The target was a bacterial Fido domain-containing protein.

Target sequence: MIDKYNLSTRENMFLAKKRLVENIYYTAKIEGVNITFPQTKTILEGLSVSNLDMDDVQKILNLRNAWRYTLNNMEAPFHLDFVKKINEFVAYNESIDWGVLRNGNVGVSGVEYQPTIPVESEVLAEMENIMNISCVTERALTYMLWAMRKQLFWDGNKRTSIISANKILISHGKGVVTIEEKNLGEFNERLSKFYETNDYRHIINFLYDNCVFGIDYIG

Starting minibinder: MDFSKLTDEQVIELFQDYEEEHGYPDDLEQADILIVKFINDFEEYMTPQDQAAAFILLQDYWIAANS

This is the structural model for those sequences.
Amino acid sequence: MIDKYNLSTRENMFLAKKRLVENIYYTAKIEGVNITFPQTKTILEGLSVSNLDMDDVQKILNLRNAWRYTLNNMEAPFHLDFVKKINEFVAYNESIDWGVLRNGNVGVSGVEYQPTIPVESEVLAEMENIMNISCVTERALTYMLWAMRKQLFWDGNKRTSIISANKILISHGKGVVTIEEKNLGEFNERLSKFYETNDYRHIINFLYDNCVFGIDYIG
Amino acid sequence: MDFSKLTDEQVIELFQDYEEEHGYPDDLEQADILIVKFINDFEEYMTPQDQAAAFILLQDYWIAANS
Repeated sequence: MIDKYNLSTRENMFLAKKRLVENIYYTAKIEGVNITFPQTKTILEGLSVSNLDMDDVQKILNLRNAWRYTLNNMEAPFHLDFVKKINEFVAYNESIDWGVLRNGNVGVSGVEYQPTIPVESEVLAEMENIMNISCVTERALTYMLWAMRKQLFWDGNKRTSIISANKILISHGKGVVTIEEKNLGEFNERLSKFYETNDYRHIINFLYDNCVFGIDYIG
Repeated sequence: MDFSKLTDEQVIELFQDYEEEHGYPDDLEQADILIVKFINDFEEYMTPQDQAAAFILLQDYWIAANS
């Protein structure tokens, strides 16, 4: 796998900021939030939306706060503590706890796969192995999928994993990753097979081909 | 209007008019938000390269003017 983009830090930060509302919207759709793009924009502008319950509004605001933290801390190294901080924002008030590795069992909906309870020393060693992948785009997508399957947290694992992959991409000028709504059905099918098999090939190629964006210099 | 043919000073003047109409930002985070809004409102006159260049130019302008 090769990197699709090579942007300056400032170009990549612009891309991330320009696409922020979209990224929050599409990530909420992955979690099944019944929201439209105009409603997302309205909430992020500080206005109320009468057709959306408060738990869904809270998820949108949690995502904004997680992205704000991430974009404001691009110079910080990518470590487990950074990922814990992203989850602290993402999963705030949604589950038993947030911003800490879970110490109890969770299930993954729709599959028989049962993730083991994370052990910090093993998590750190696995993250180090992933961070040794030379292609930054492959590194970010591998981290995202590994973290989703590992289920490090009580809740917000998909959202945290997507934002964390973007931290890796943006800090190296390699674009952004977003699973747009048109790709959600196929993403979920491939994700289910990935959960059961631990085979990265089909889902990582799908993400690479359809879900990594940069700045297209046309003309 | 074609942004690739505007001078840096002309782009800054357009943004200054935009600030006057939409409010002056209080910090860099709010400045970045306003610059993105400006770029989106003028998007039909810009290539993707023009958009990135305008963001960098206007961020540098705002920092210098508010330092």

All structures and binding outcomes here came from computation, not measurement.

## Variant 1: D32N and Q51W

Binder D32, in helix 2, formed a salt bridge with target K17, while binder Q51, in helix 3, packed against target F14 and hydrogen-bonded to target K18. Checked in silico, D32N with Q51W looked like a major downgrade. No reliable complex emerged. The lost charge, the bulky indole or both could have been responsible.

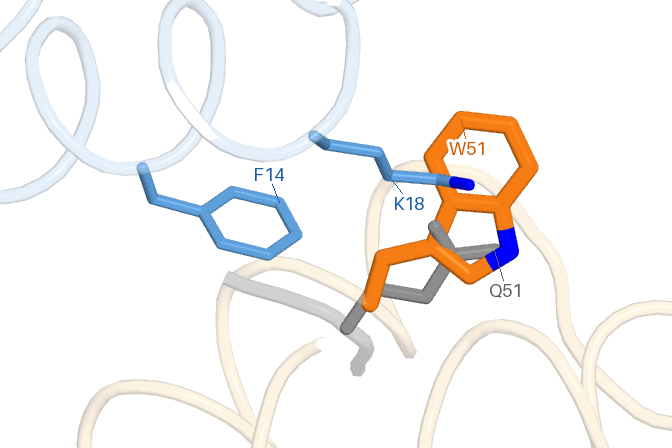
Q51W near target F14 and K18, with the old side chain gray, the new one orange and target residues blue. In every panel, a dashed line is a polar contact in that particular model; a bond that most other predictions lack is treated as absent in the text.

## Variant 2: E43K and Q51N

Binder E43, in helix 2, paired with target K18, the lysine that Q51 also held. With E43K and Q51N, the binder was predicted to be far poorer than the parent sequence. Its placement became uncertain, perhaps because K43 repelled the lysine or the shorter N51 could not reach it.

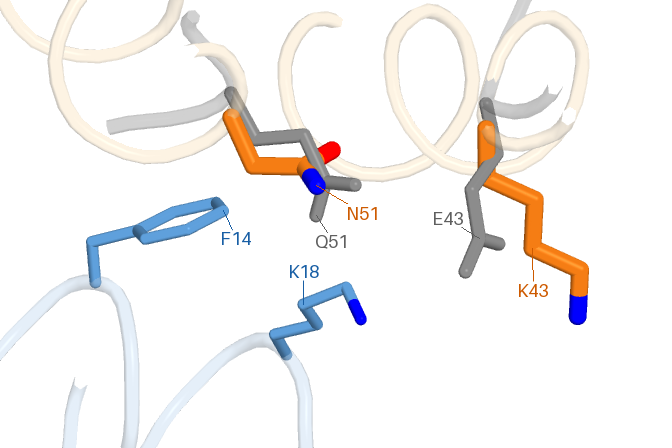
Q51N and E43K with target F14 and K18.

## Variant 3: V36R

Binder V36, in helix 2, rested against target K17. Should V36R be made, the prediction said, recognition would deteriorate sharply. The model found no convincing binding mode. A long, positive side chain probably suited this lysine-rich patch much less than compact valine did.

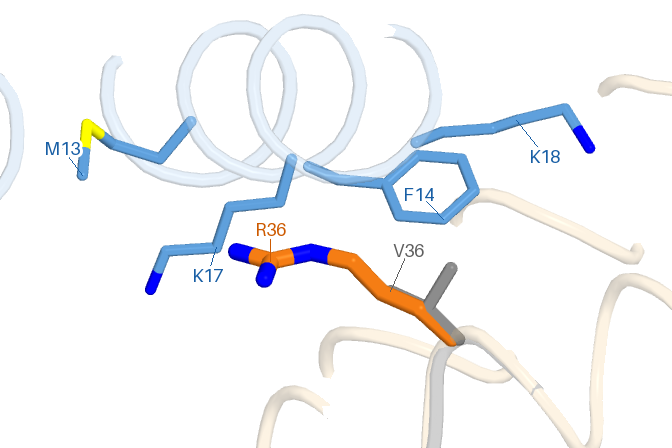
V36R overlaid on the parent pose, with target M13, F14, K17 and K18.

## Variant 4: Q51F and D60P

Q51 touched target F14 and K18, and binder D60, further along helix 3, made a salt bridge with target R10. As a result of Q51F and D60P, predicted affinity fell steeply. No dependable pose remained. Phenylalanine cannot replace glutamine's hydrogen bond, and proline both removes a charge and tends to disrupt helices.

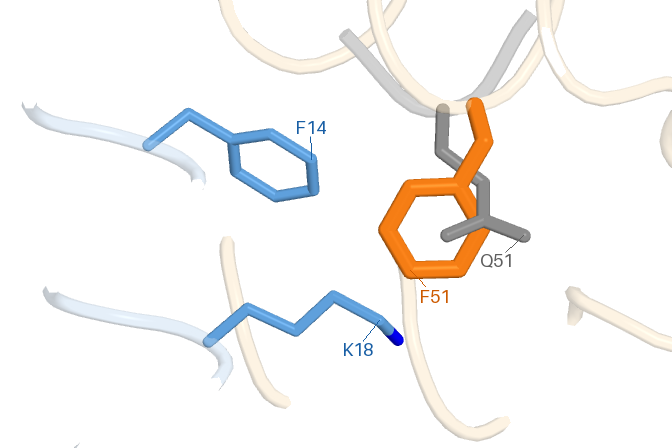
Q51F overlaid on the parent pose, with target F14 and K18.

## Variant 5: E29S and F55M

Binder E29, in helix 2, lay against target R68 in a salt bridge, and F55, in helix 3, contacted target F14. My read on the prediction for E29S with F55M: probably a large loss in affinity. The complex was unresolved. Losing either the ion pair or the aromatic packing might have explained it.

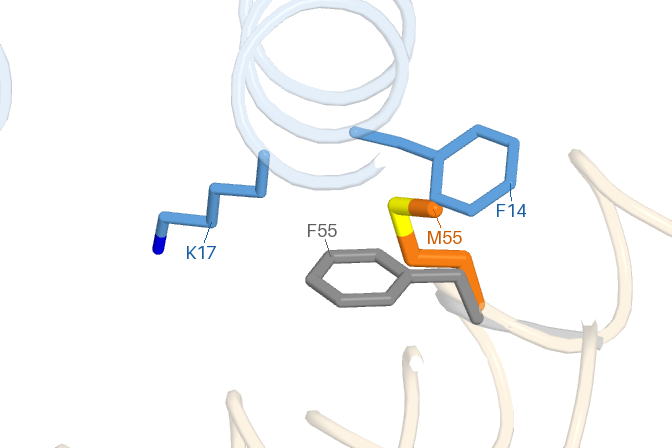
F55M overlaid on the parent pose, with target F14 and K17.

## Variant 6: D60H

Binder D60 offered its carboxylate to target R10. Tested computationally, D60H looked like a severe downgrade. This edit alone left the docking uncertain. Histidine is mostly neutral, so the arginine probably needed an acidic partner here.

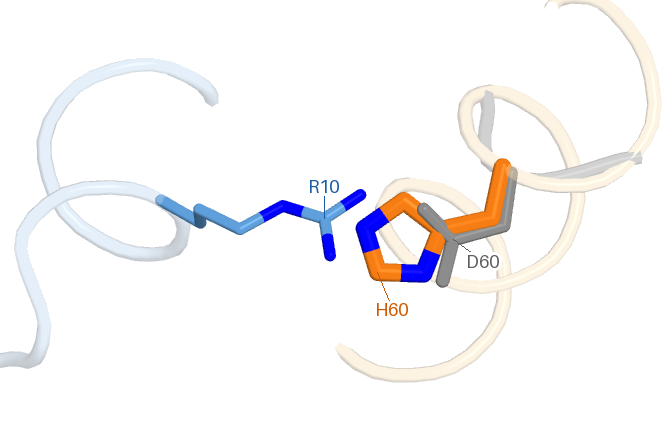
D60H overlaid on the parent pose, with target R10.

## Variant 7: Q51D

The binder's Q51 spanned target F14 and K18. Q51D gave what was likely, by prediction, a much poorer binder than the parent sequence. No trustworthy pose formed. An acid near a lysine sounds attractive, but aspartate may have been too short to hold K18 while covering F14.

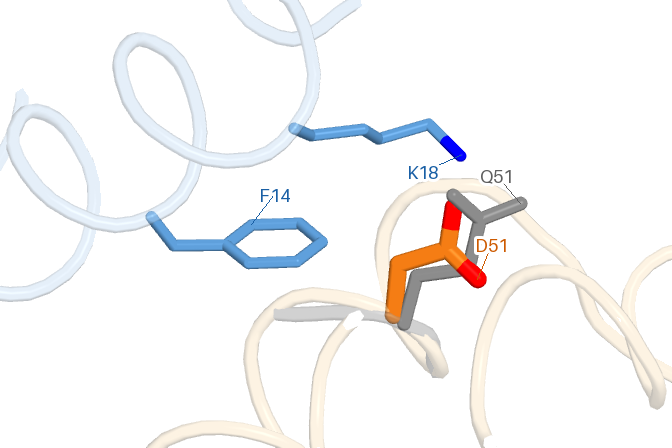
Q51D overlaid on the parent pose, with target F14 and K18.

## Variant 8: E29Q and Q51N

Binder E29 paired with target R68, and Q51 engaged target F14 and K18. With E29Q and Q51N, recognition was expected to worsen greatly. The model could not settle on a complex. Both edits look conservative, but one removed a charge and the other shortened the reach, and their effects could not be separated.

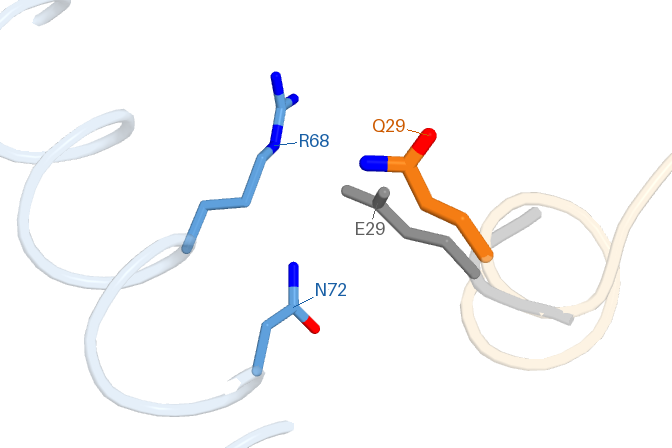
E29Q overlaid on the parent pose, with target R68 and N72.

## Variant 9: Q30E and Y61W

Neither binder Q30, in helix 2, nor Y61, in helix 3, had a steady contact with the target. As a result of Q30E and Y61W, computed affinity increased. The new residues also stayed off the target, so contacts did not explain the gain. Both edits were carried into the parent sequence.

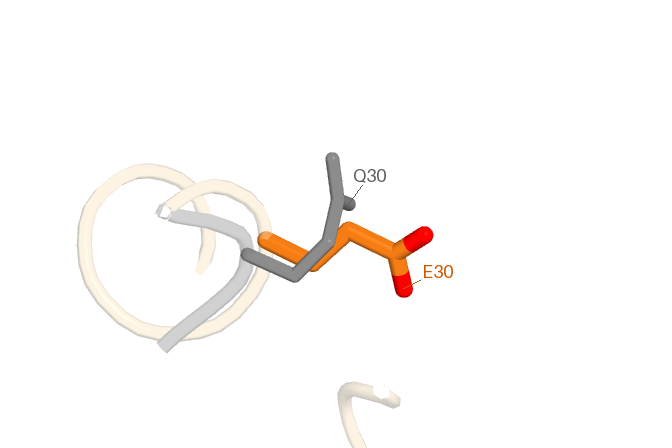
Q30E, with no target residue close enough to draw.

## Variant 10: N40F and Q49E

Binder N40, in helix 2, hydrogen-bonded to target K18, and Q49, in helix 3, leaned on target Y217. My read on N40F with Q49E: probably a large drop in modelled affinity. E49 still met Y217, while F40 only packed against K18. The missing hydrogen bond was a plausible cause, though the new charge at 49 could also have mattered.

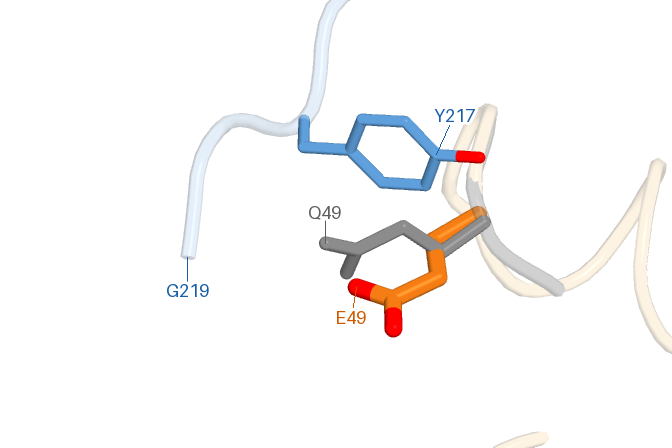
Q49E with target Y217 and G219.

## Variant 11: I39V and P48D

Binder I39, in helix 2, sat against target F14, while P48, at the start of helix 3, only grazed target I215 and D216. Checked in silico, I39V with P48D looked like a wash. V39 still reached F14 and D48 brushed I215, suggesting some tolerance at both positions. Neither edit was kept.

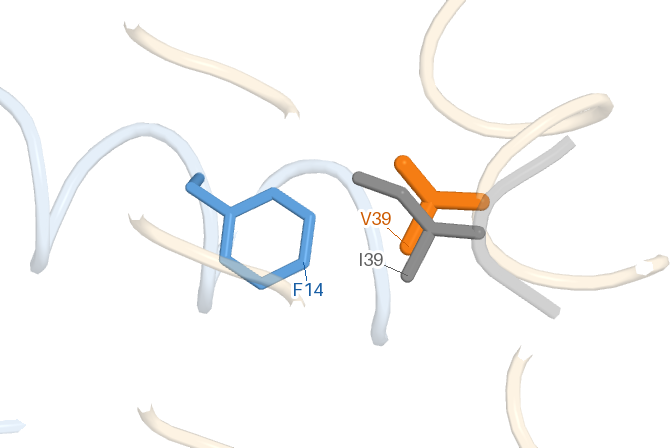
I39V with target F14.

## Variant 12: E29K and I56V

Binder E29 formed an ion pair with target R68, and I56, in helix 3, packed against target R10. E29K and I56V produced a binder predicted to be far weaker than the parent sequence. No clear binding mode survived. Lysine facing arginine was the obvious suspect, but valine may also have thinned the packing.

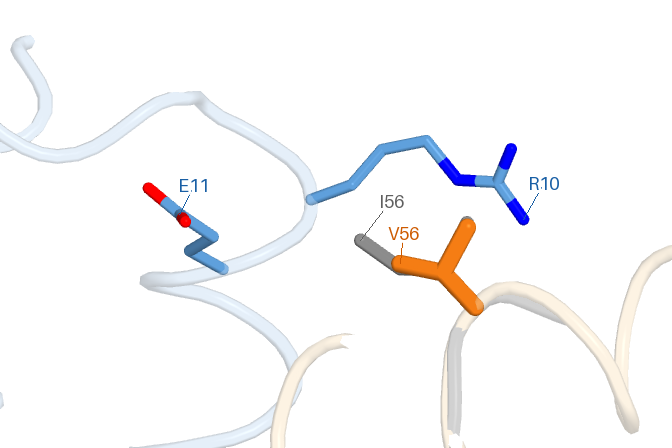
I56V overlaid on the parent pose, with target R10 and E11.

## Variant 13: D50E

Binder D50, early in helix 3, made no persistent target contact. Should D50E be made, the model indicated, recognition would improve. E50 made no steady contact either, so the interface offered no explanation, although glutamate generally favors helices more than aspartate. The edit joined the parent sequence.

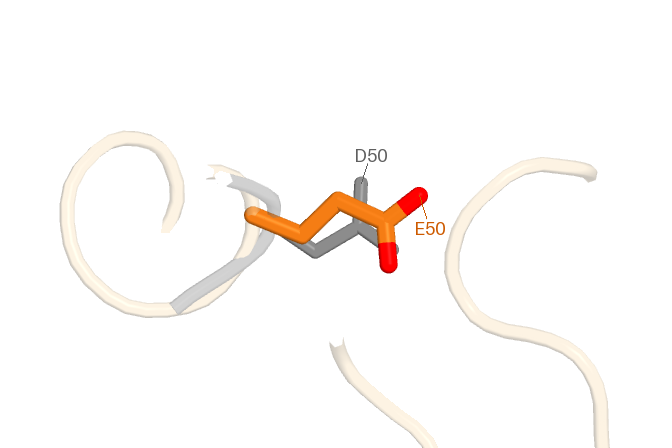
D50E, with no target residue close enough to draw.

## Variant 14: Q51I

Binder Q51 still packed against target F14 and hydrogen-bonded to K18. As a result of Q51I, predicted affinity decreased greatly. I51 retained F14 but lost the hydrogen bond. Elsewhere, binder V36 picked up target K18 and binder I39 lost F14. Hydrophobic contact at 51 apparently could not replace glutamine's combination of reach and polarity.

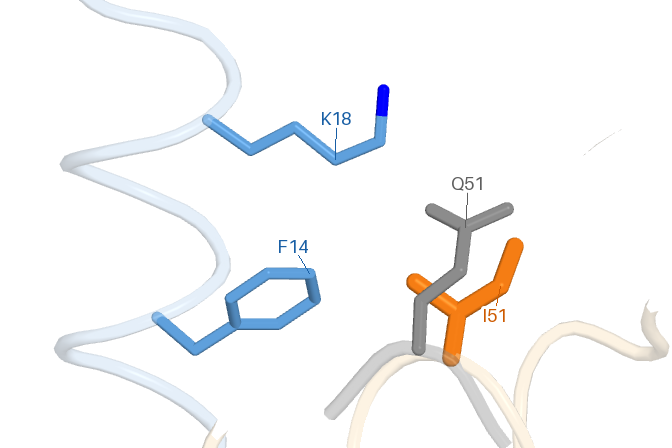
Q51I with target F14 and K18.

## Variant 15: V36Q and Q51M

Binder V36 touched target K17, beside the F14 and K18 patch held by Q51. My read on the model for V36Q with Q51M: probably a heavy loss in affinity. The binder's position was poorly defined. Methionine has the length but lacks the amide, and glutamine at 36 may have packed less neatly than valine.

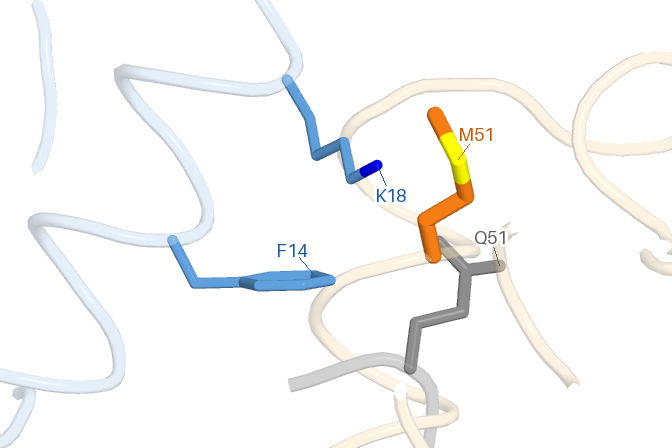
Q51M with target F14 and K18.

## Variant 16: E43R and Q51M

Binder E43 and Q51 both made polar contacts with target K18. Evaluated in silico, E43R with Q51M looked like a big downgrade. No credible complex appeared. As in variant 2, a positive residue replaced the lysine's acidic partner, but the accompanying edit at 51 again obscured the cause.

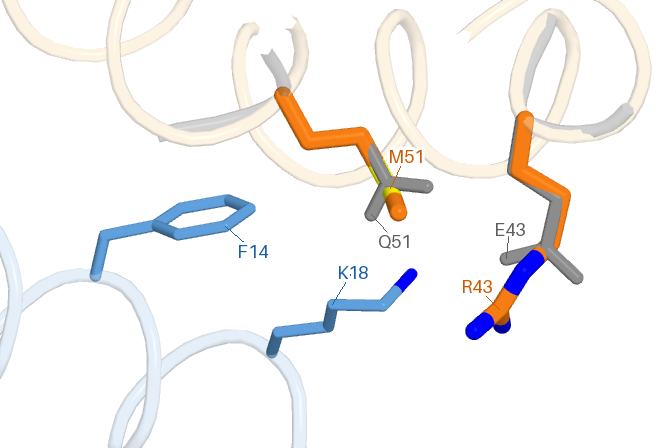
Q51M and E43R overlaid on the parent pose, with target F14 and K18.

## Variant 17: E29M and Q51M

Binder E29 supplied the salt bridge to target R68, and Q51 the hydrogen bond to target K18. With E29M and Q51M, the binder was expected to be much poorer than the parent sequence. M29 packed against target R68 and L71, M51 against F14 and K18, and binder V36 gained F14 and K18 too. The extra packing apparently did not compensate for the lost polar interactions.

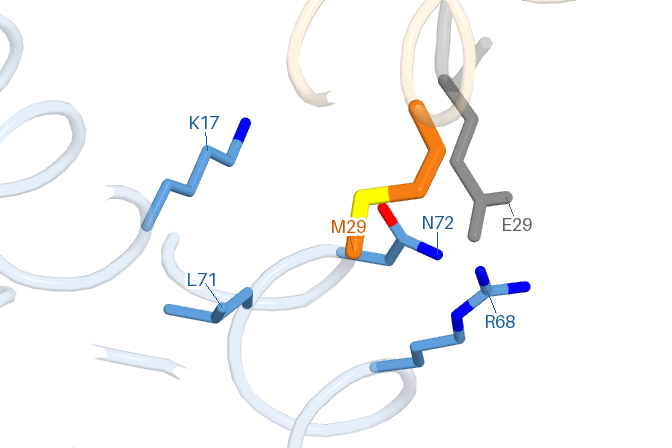
E29M with target K17, R68, L71 and N72.

## What this target wants

The best design was variant 13, carrying Q30E, D50E and Y61W: MDFSKLTDEQVIELFQDYEEEHGYPDDLEEADILIVKFINDFEEYMTPQEQAAAFILLQDWWIAANS

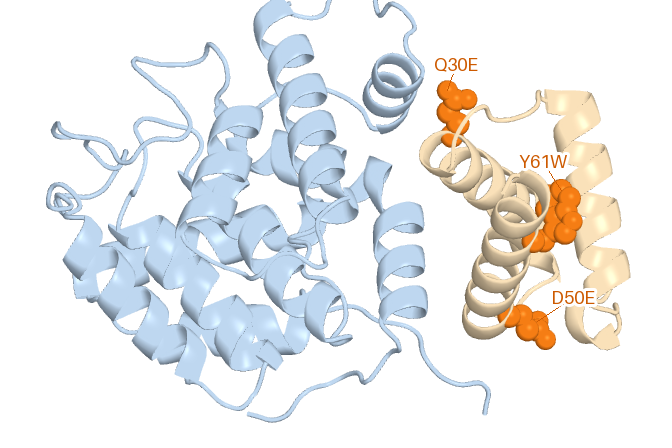
The final complex, with the target pale blue, the binder pale orange and side chains that differ from the start as orange spheres.

Its modelled interface was confident, and it was predicted to bind far better than the start, although none of the retained edits steadily touched the target.

The predictions favored acidic binder residues opposite the target's basic ones: E29 for R68, D32 for K17, E43 for K18 and D60 for R10. Only D60 was tested alone. They also favored neutral amides for hydrogen bonding, with N40 and Q51 holding target K18 and the untested Q59 holding R10. Every variant that replaced Q51 fared far worse, including the single edits to aspartate and isoleucine.

Nonpolar binder residues supplied packing, with I39, A52 and F55 around target F14, compact V36 against K17 and I56 against R10. At the edge, binder T47 and Q49 met target I218 and Y217.

The predictions argued against putting positive charges near the target's lysines and arginines, shortening Q51, or trading polar partners for hydrophobic bulk. They favored preserving this network and exploring positions outside it.